The binder covers a polar patch on an ArsC family reductase, where helices and loops present lysines, arginines, threonines and a few aspartates. It is a 90-residue minibinder that meets this surface with two helices and a loop.

Target sequence: MIKLYGIKNCDTVKKSMNWLSDNNIKYQFHDYKKDGIDEEKLAEFIEKFGFEKLLNRKGTTWRQMTRDEQNKIIDNKSALELMRKKPSIIKRPIADLGSNQLIGFDIDEYQKSFCPNRN

Starting binder: SDKEEKEFWERKSDELMDEMVGQLKEYQRRAKTGEGKDPKYYARKAKELLALLERAENEIDSVFSSKDYRDKGERVYKKLLKKFKEFLAQ

In silico complex, binder last:
Amino acid sequence: MIKLYGIKNCDTVKKSMNWLSDNNIKYQFHDYKKDGIDEEKLAEFIEKFGFEKLLNRKGTTWRQMTRDEQNKIIDNKSALELMRKKPSIIKRPIADLGSNQLIGFDIDEYQKSFCPNRN
Amino acid sequence: SDKEEKEFWERKSDELMDEMVGQLKEYQRRAKTGEGKDPKYYARKAKELLALLERAENEIDSVFSSKDYRDKGERVYKKLLKKFKEFLAQ
């Protein structure tokens, strides 16, 4: 079962959902702002992408942090703690296909991962 | 060039976000200190501005991460600036 993680009212997440539905791909959506995210799953994403790719430094949550607070986020462990407390700081969406994961919405990446021989 | 225009409006949008967060922090400070109006007024303004910031963040990401980017950067910037000015006038 494919799982899509994100925040329901985000336009990029809606683009991902629409693309999956238009291509008849079944998926389960997980709103991590509403329901949080499982620590083991989050650790899996951090190990896959590294915290630097997963951390939304352009977002409101990061901008609200003091410089001292920002400077403490230096590795996967410190980022994991932050993301558990403030899930909105996680980049979105994340598509989890089991054997592979995608971050953001890129049509070419989605086509390669979900439709590998589609021409 | 389209790339230069995109980068310009993305920078303008980043600057606007920083300005809005600065105002958020000022409302939060006044809510704690009571400087000026009733602390409950500033707490409410901070909460409302935070909601506006979260929507702005999502709109900015949607526009500037799109492969179909065309003039949308100027429009999203001007839309968000107008919303911020209207919020401040309340």

Each design makes one mutation in the baseline, the best binder so far. All structures, and all verdicts on whether binding rises, falls or holds, are computed rather than measured.

## Design 1: L24V

L24, on the binder's first helix, rests against target Q64. With valine here, the predicted interaction loses strength against the baseline. V24 only grazes Q64, the pose shifts, and binder K25 loses its packing there too. Valine is probably too short to support this edge of the interface.

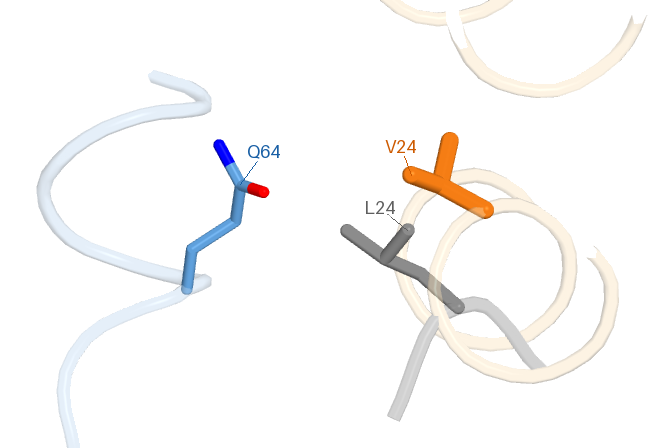
L24V beside target Q64, with the old side chain gray, the new one orange and the target blue. Each close-up shows one of several predicted models, with close polar atoms joined by dashes; only those that persist from model to model count as bonds in the text.

## Design 2: E57D

E57, on the binder's second helix, hydrogen bonds to target N56 and T60, lies against G59 and forms a salt bridge with R92. E57D yields a binder expected to grip less firmly. Aspartate keeps G59 and T60 but loses N56 and R92, suggesting that the charge needs glutamate's extra reach.

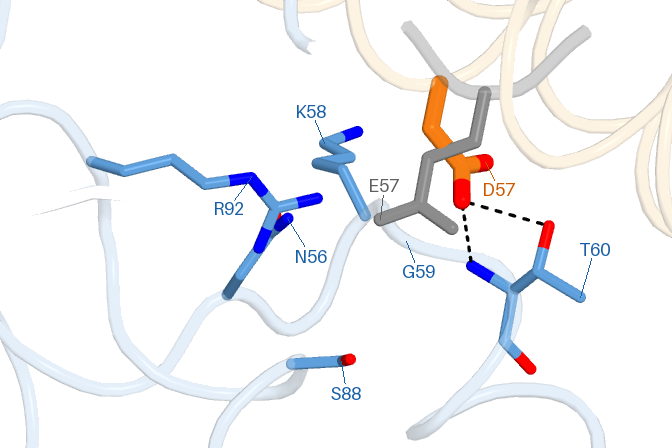
E57D among target N56, G59, T60 and R92.

## Design 3: S62R

Binder S62, on the second helix, touches target D11 and hydrogen bonds to K15 through both side chain and backbone. For S62R, the modelled interface binds worse. Those contacts give way to a positive charge near K15, which likely repels it.

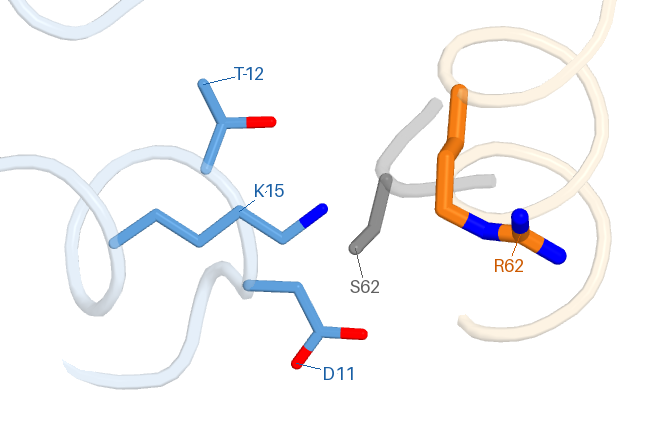
S62R near target D11, T12 and K15.

## Design 4: M17L

M17, on the binder's first helix, leans on target R63. The prediction is that M17L weakens binding. Leucine still packs against R63, while binder S62 loses its backbone hydrogen bond to target K15. The local contacts don't explain the drop.

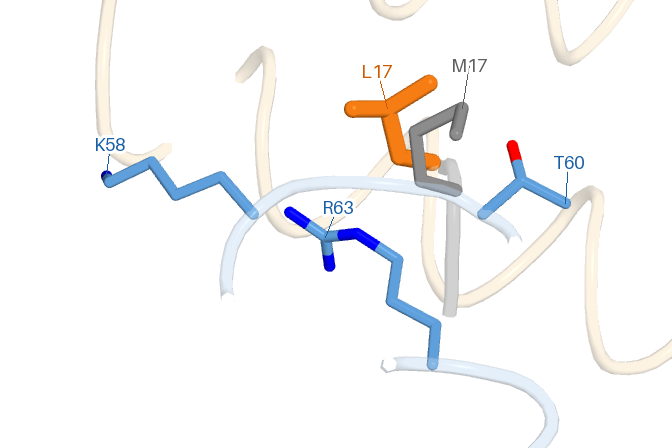
M17L with target K58, T60 and R63.

## Design 5: L50T

L50, on the binder's second helix, only brushes target T60 and Q64. L50T has a computed affinity similar to the baseline's and is not kept. Threonine makes no lasting contact, but there was apparently little to lose.

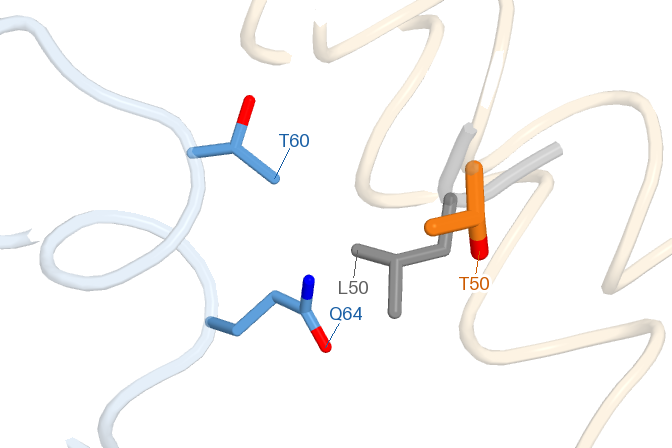
L50T near target T60 and Q64.

## Design 6: S66T

S66, in the binder's loop, just reaches target K15. With threonine, the predicted interaction gains strength, and S66T joins the baseline. The new residue lightly touches target T12 and F105 as well as K15. Its added methyl group may fill a little space while preserving the hydroxyl.

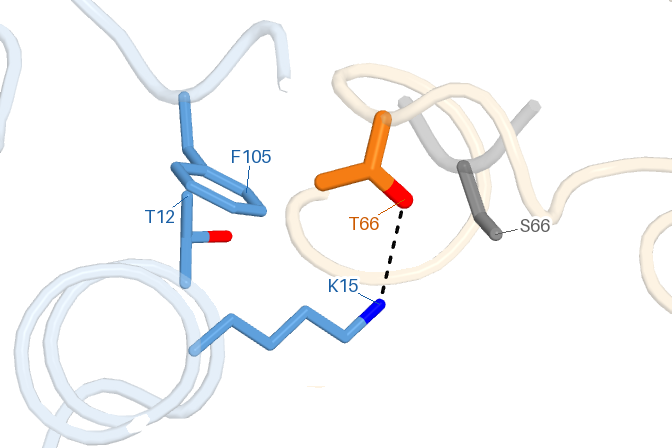
S66T beside target T12, K15 and F105.

## Design 7: E57Q

Binder E57 ties together target N56, G59, T60 and R92. E57Q yields a binder expected to grip far less firmly. Glutamine retains G59 and T60 but loses the N56 hydrogen bond and the R92 salt bridge. Since it is about as long as glutamate, the missing charge is the likely cause.

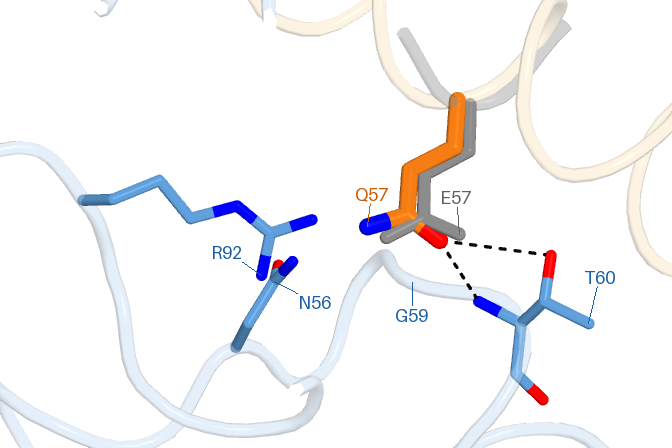
E57Q among target N56, G59, T60 and R92.

## Design 8: K25W

K25, on the binder's first helix, lies along target Q64 and hydrogen bonds to its backbone. For K25W, the modelled interface binds much worse. No reliable pose emerges, so the new contacts are unknown. A bulky, rigid ring may not fit where flexible lysine does.

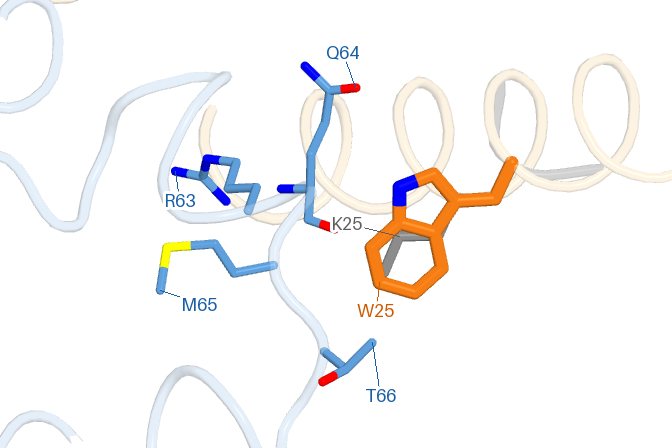
K25W laid onto the baseline's pose, near target R63, Q64 and M65.

## Design 9: E57K

This mutation reverses the charge of binder E57, the partner of target R92, N56 and T60. The prediction is that E57K greatly weakens binding. The binder can no longer be placed with confidence, plausibly because lysine would face the positive R92.

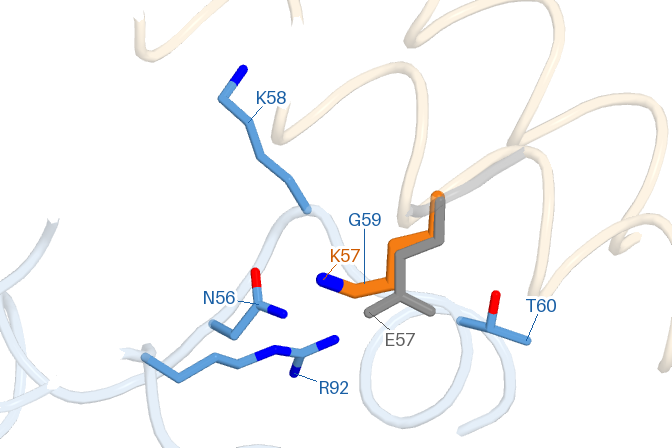
E57K laid onto the baseline's pose, with target N56, T60 and R92.

## Design 10: S62D

Binder S62 hydrogen bonds to target K15. The computed affinity of S62D is lower than the baseline's. Aspartate forms a salt bridge with K15 instead, but neighbouring binder D61 loses its hydrogen bond to target T12. With both charges disfavored, this spot seems to suit small, neutral serine.

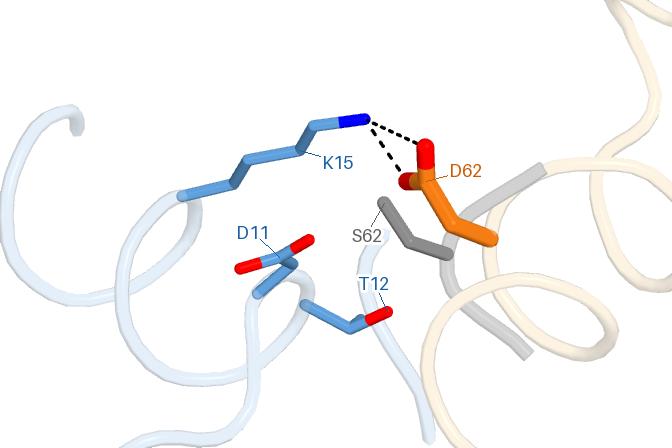
S62D near target D11, T12 and K15.

## Design 11: D14P

D14, on the binder's first helix, forms salt bridges with target K58 and R63, and its backbone hydrogen bonds to R63. With proline, the predicted interaction loses a great deal of strength. There is no dependable pose to inspect, but proline removes the charge and probably distorts the helix.

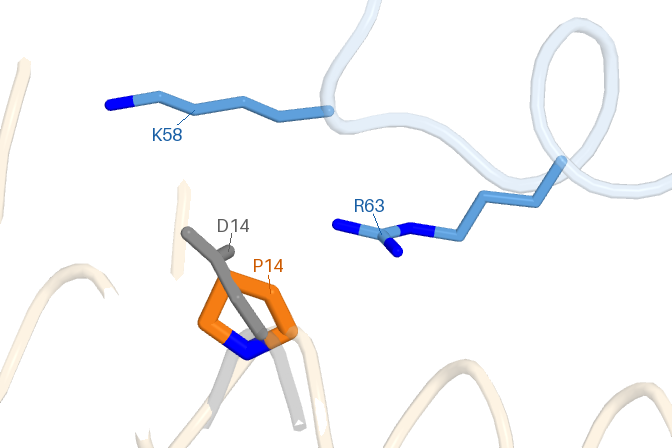
D14P laid onto the baseline's pose, beside target K58 and R63.

## Design 12: E10Y

Binder E10, a turn earlier, forms a salt bridge with target K58. E10Y yields a binder expected to hold on much less firmly. Tyrosine packs against K58, but that contact appears to be a poor substitute for charge pairing.

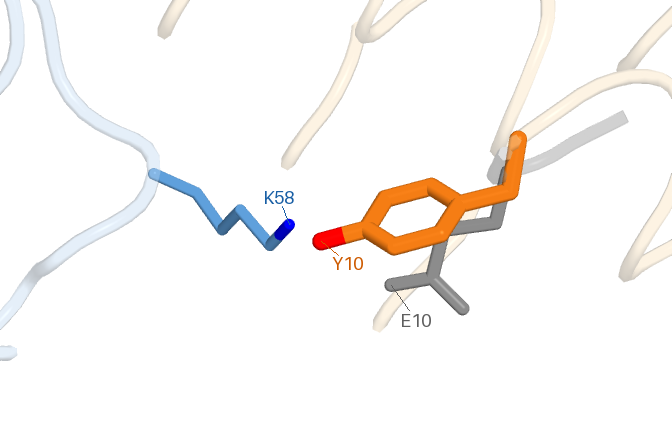
E10Y beside target K58.

## Design 13: L53F

L53, on the binder's second helix, sits against target T60. For L53F, the modelled interface binds far worse. The ring touches target G59, T60 and R63, but the pose shifts. Binder E57 loses its hold on G59 and the T60 backbone, and binder L24 leaves target Q64. The extra bulk likely pries these contacts apart.

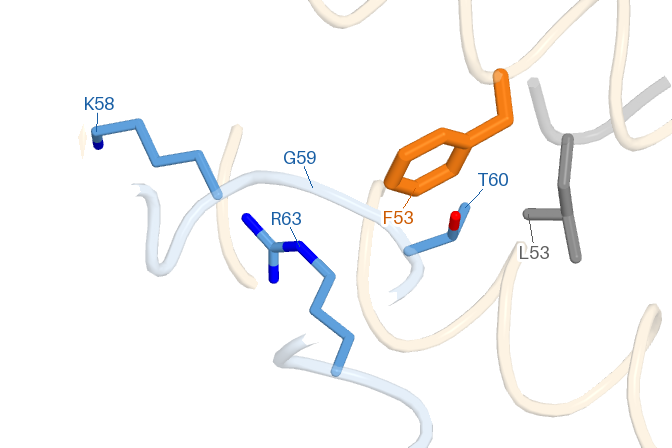
L53F with target K58, G59, T60 and R63.

## Design 14: L53K

The same binder leucine, against target T60, now becomes lysine. The prediction is that L53K sharply weakens binding. No trustworthy pose is found. A long, positive side chain may be hard to bury here, especially with target R63 nearby.

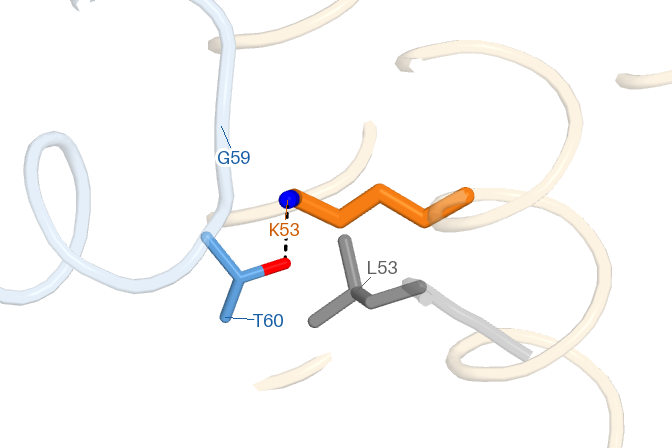
L53K near target G59 and T60.

## Design 15: D68S

In the baseline, D68 in the binder's loop forms a salt bridge with target K15. Computed affinity is lower for D68S. Serine has no consistent contact with the target, so the lost charge pair probably accounts for the decline.

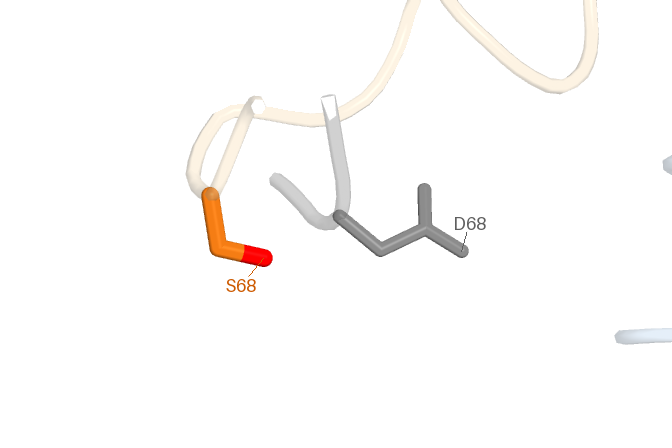
D68S, with the old binder laid onto the new pose and no target residue close enough to draw.

## Design 16: L53V

Binder L53, resting on target T60, is shortened to valine. The predicted interaction gains strength, and L53V joins S66T in the baseline. Valine still meets T60, and binder E57 now packs there too. Binder K25 gains a hydrogen bond to the backbone of target R63, and binder T66 settles against target F105. A smaller nonpolar residue may let the whole binder sit more snugly.

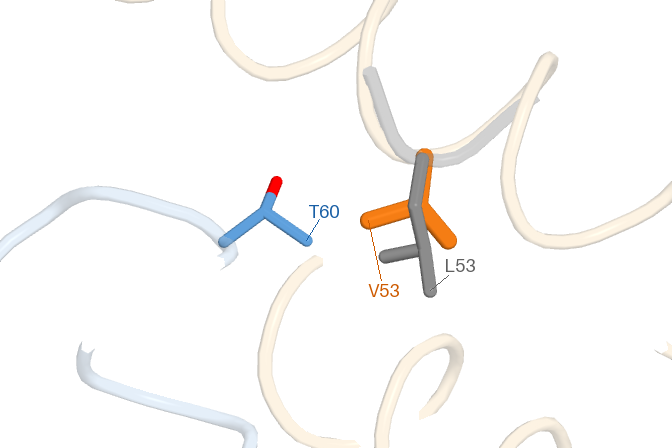
L53V beside target T60.

## Design 17: T66V

Binder T66 now nestles against target T12, K15 and F105 and hydrogen bonds to K15. T66V yields a binder expected to grip less firmly. Valine only skims K15 and F105, while binder S62 loses a hydrogen bond to K15 and binder D68 its salt bridge. Valine has nearly threonine's shape, so the hydroxyl probably helps hold this lysine among its partners.

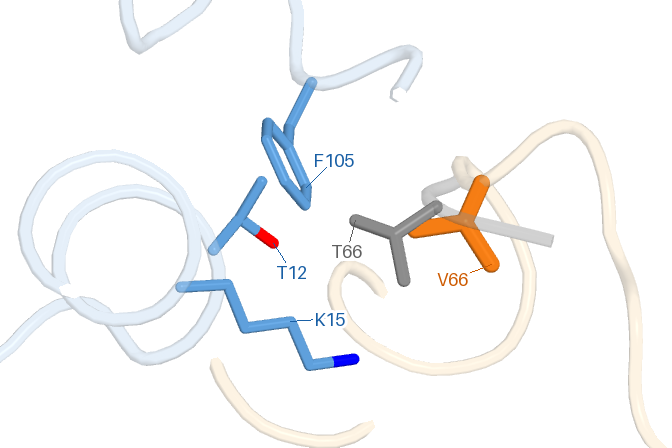
T66V with target T12, K15 and F105.

## Design 18: E57Q

E57Q returns, now alongside V53, where the binder's glutamate still engages target N56, G59, T60 and R92. The modelled interface again binds far worse. Glutamine touches G59 and hydrogen bonds to the backbone of target K58, but loses N56, T60 and R92. Binder D61 and T66 also lose contacts, suggesting that the carboxylate anchors more than its own surroundings.

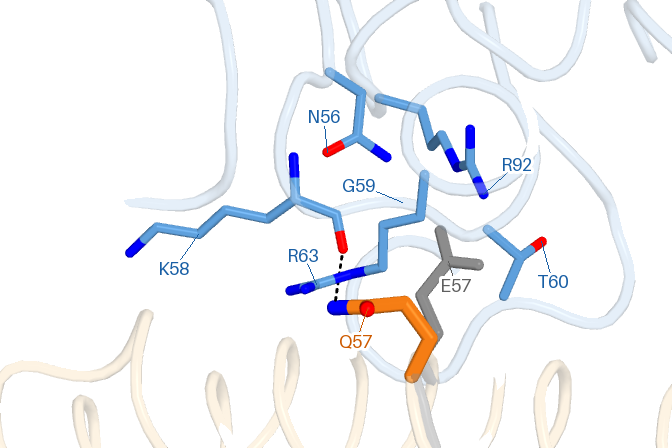
E57Q among target N56, K58, G59, T60 and R92.

## Design 19: E54W

E54, on the binder's second helix, has only a glancing contact with target T60 in this baseline. Computed affinity is similar for E54W, which is not kept. Tryptophan packs against target S88, but binder E57 loses its packing on T60, and binder N58 loses hydrogen bonds to the backbone of target N9 and D11. The gain and losses may cancel.

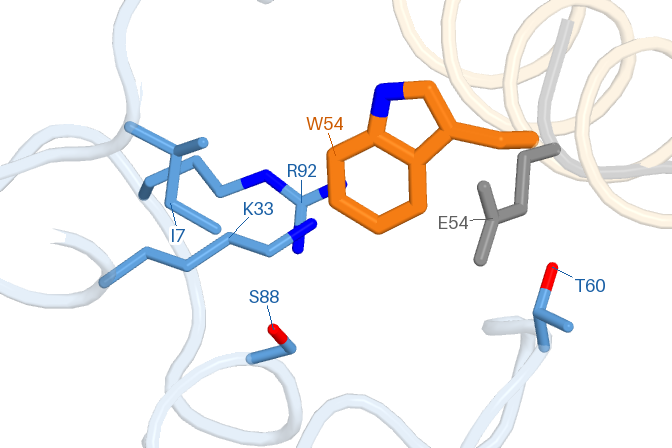
E54W near target K33, T60, S88 and R92.

## What this target wants

The best binder is design 16, which carries S66T and L53V and is predicted to bind far better than the start.

Final binder: SDKEEKEFWERKSDELMDEMVGQLKEYQRRAKTGEGKDPKYYARKAKELLALVERAENEIDSVFSTKDYRDKGERVYKKLLKKFKEFLAQ

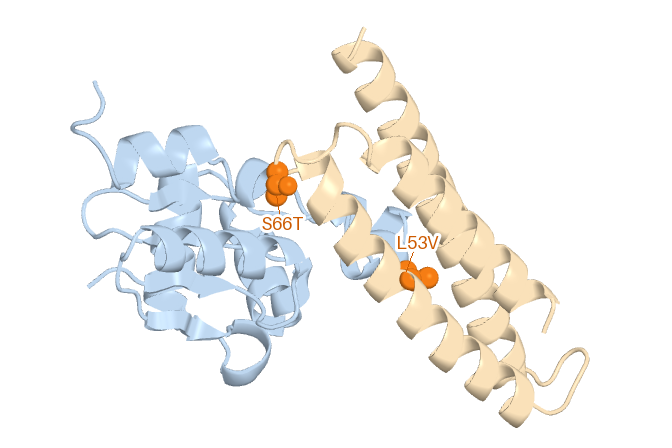
The final complex, with the target pale blue, the binder pale orange, and the L53V and S66T side chains as orange spheres.

The predictions favor acidic side chains facing the target's positive ones. The clearest case is binder E57, which seems to need both its length and its charge to engage target R92 and N56. On the first helix, binder E10 pairs with target K58, and binder D14 and D18 with target R63. Binder M17, V21, L24 and K25 pack along target R63 and Q64.

At binder position 53, the predictions favor compact, nonpolar valine against target T60. Around target K15, they favor a polar cradle from the binder: serine at 62, threonine at 66 and aspartate at 68. Binder positions 50 and 54 each tolerate the one substitution tried.

The changes to avoid are removing the paired acids, adding bulk or positive charge at 53, charging 62, dropping the hydroxyl at 66, shortening 17 or 24, and placing proline at 14 or tryptophan at 25.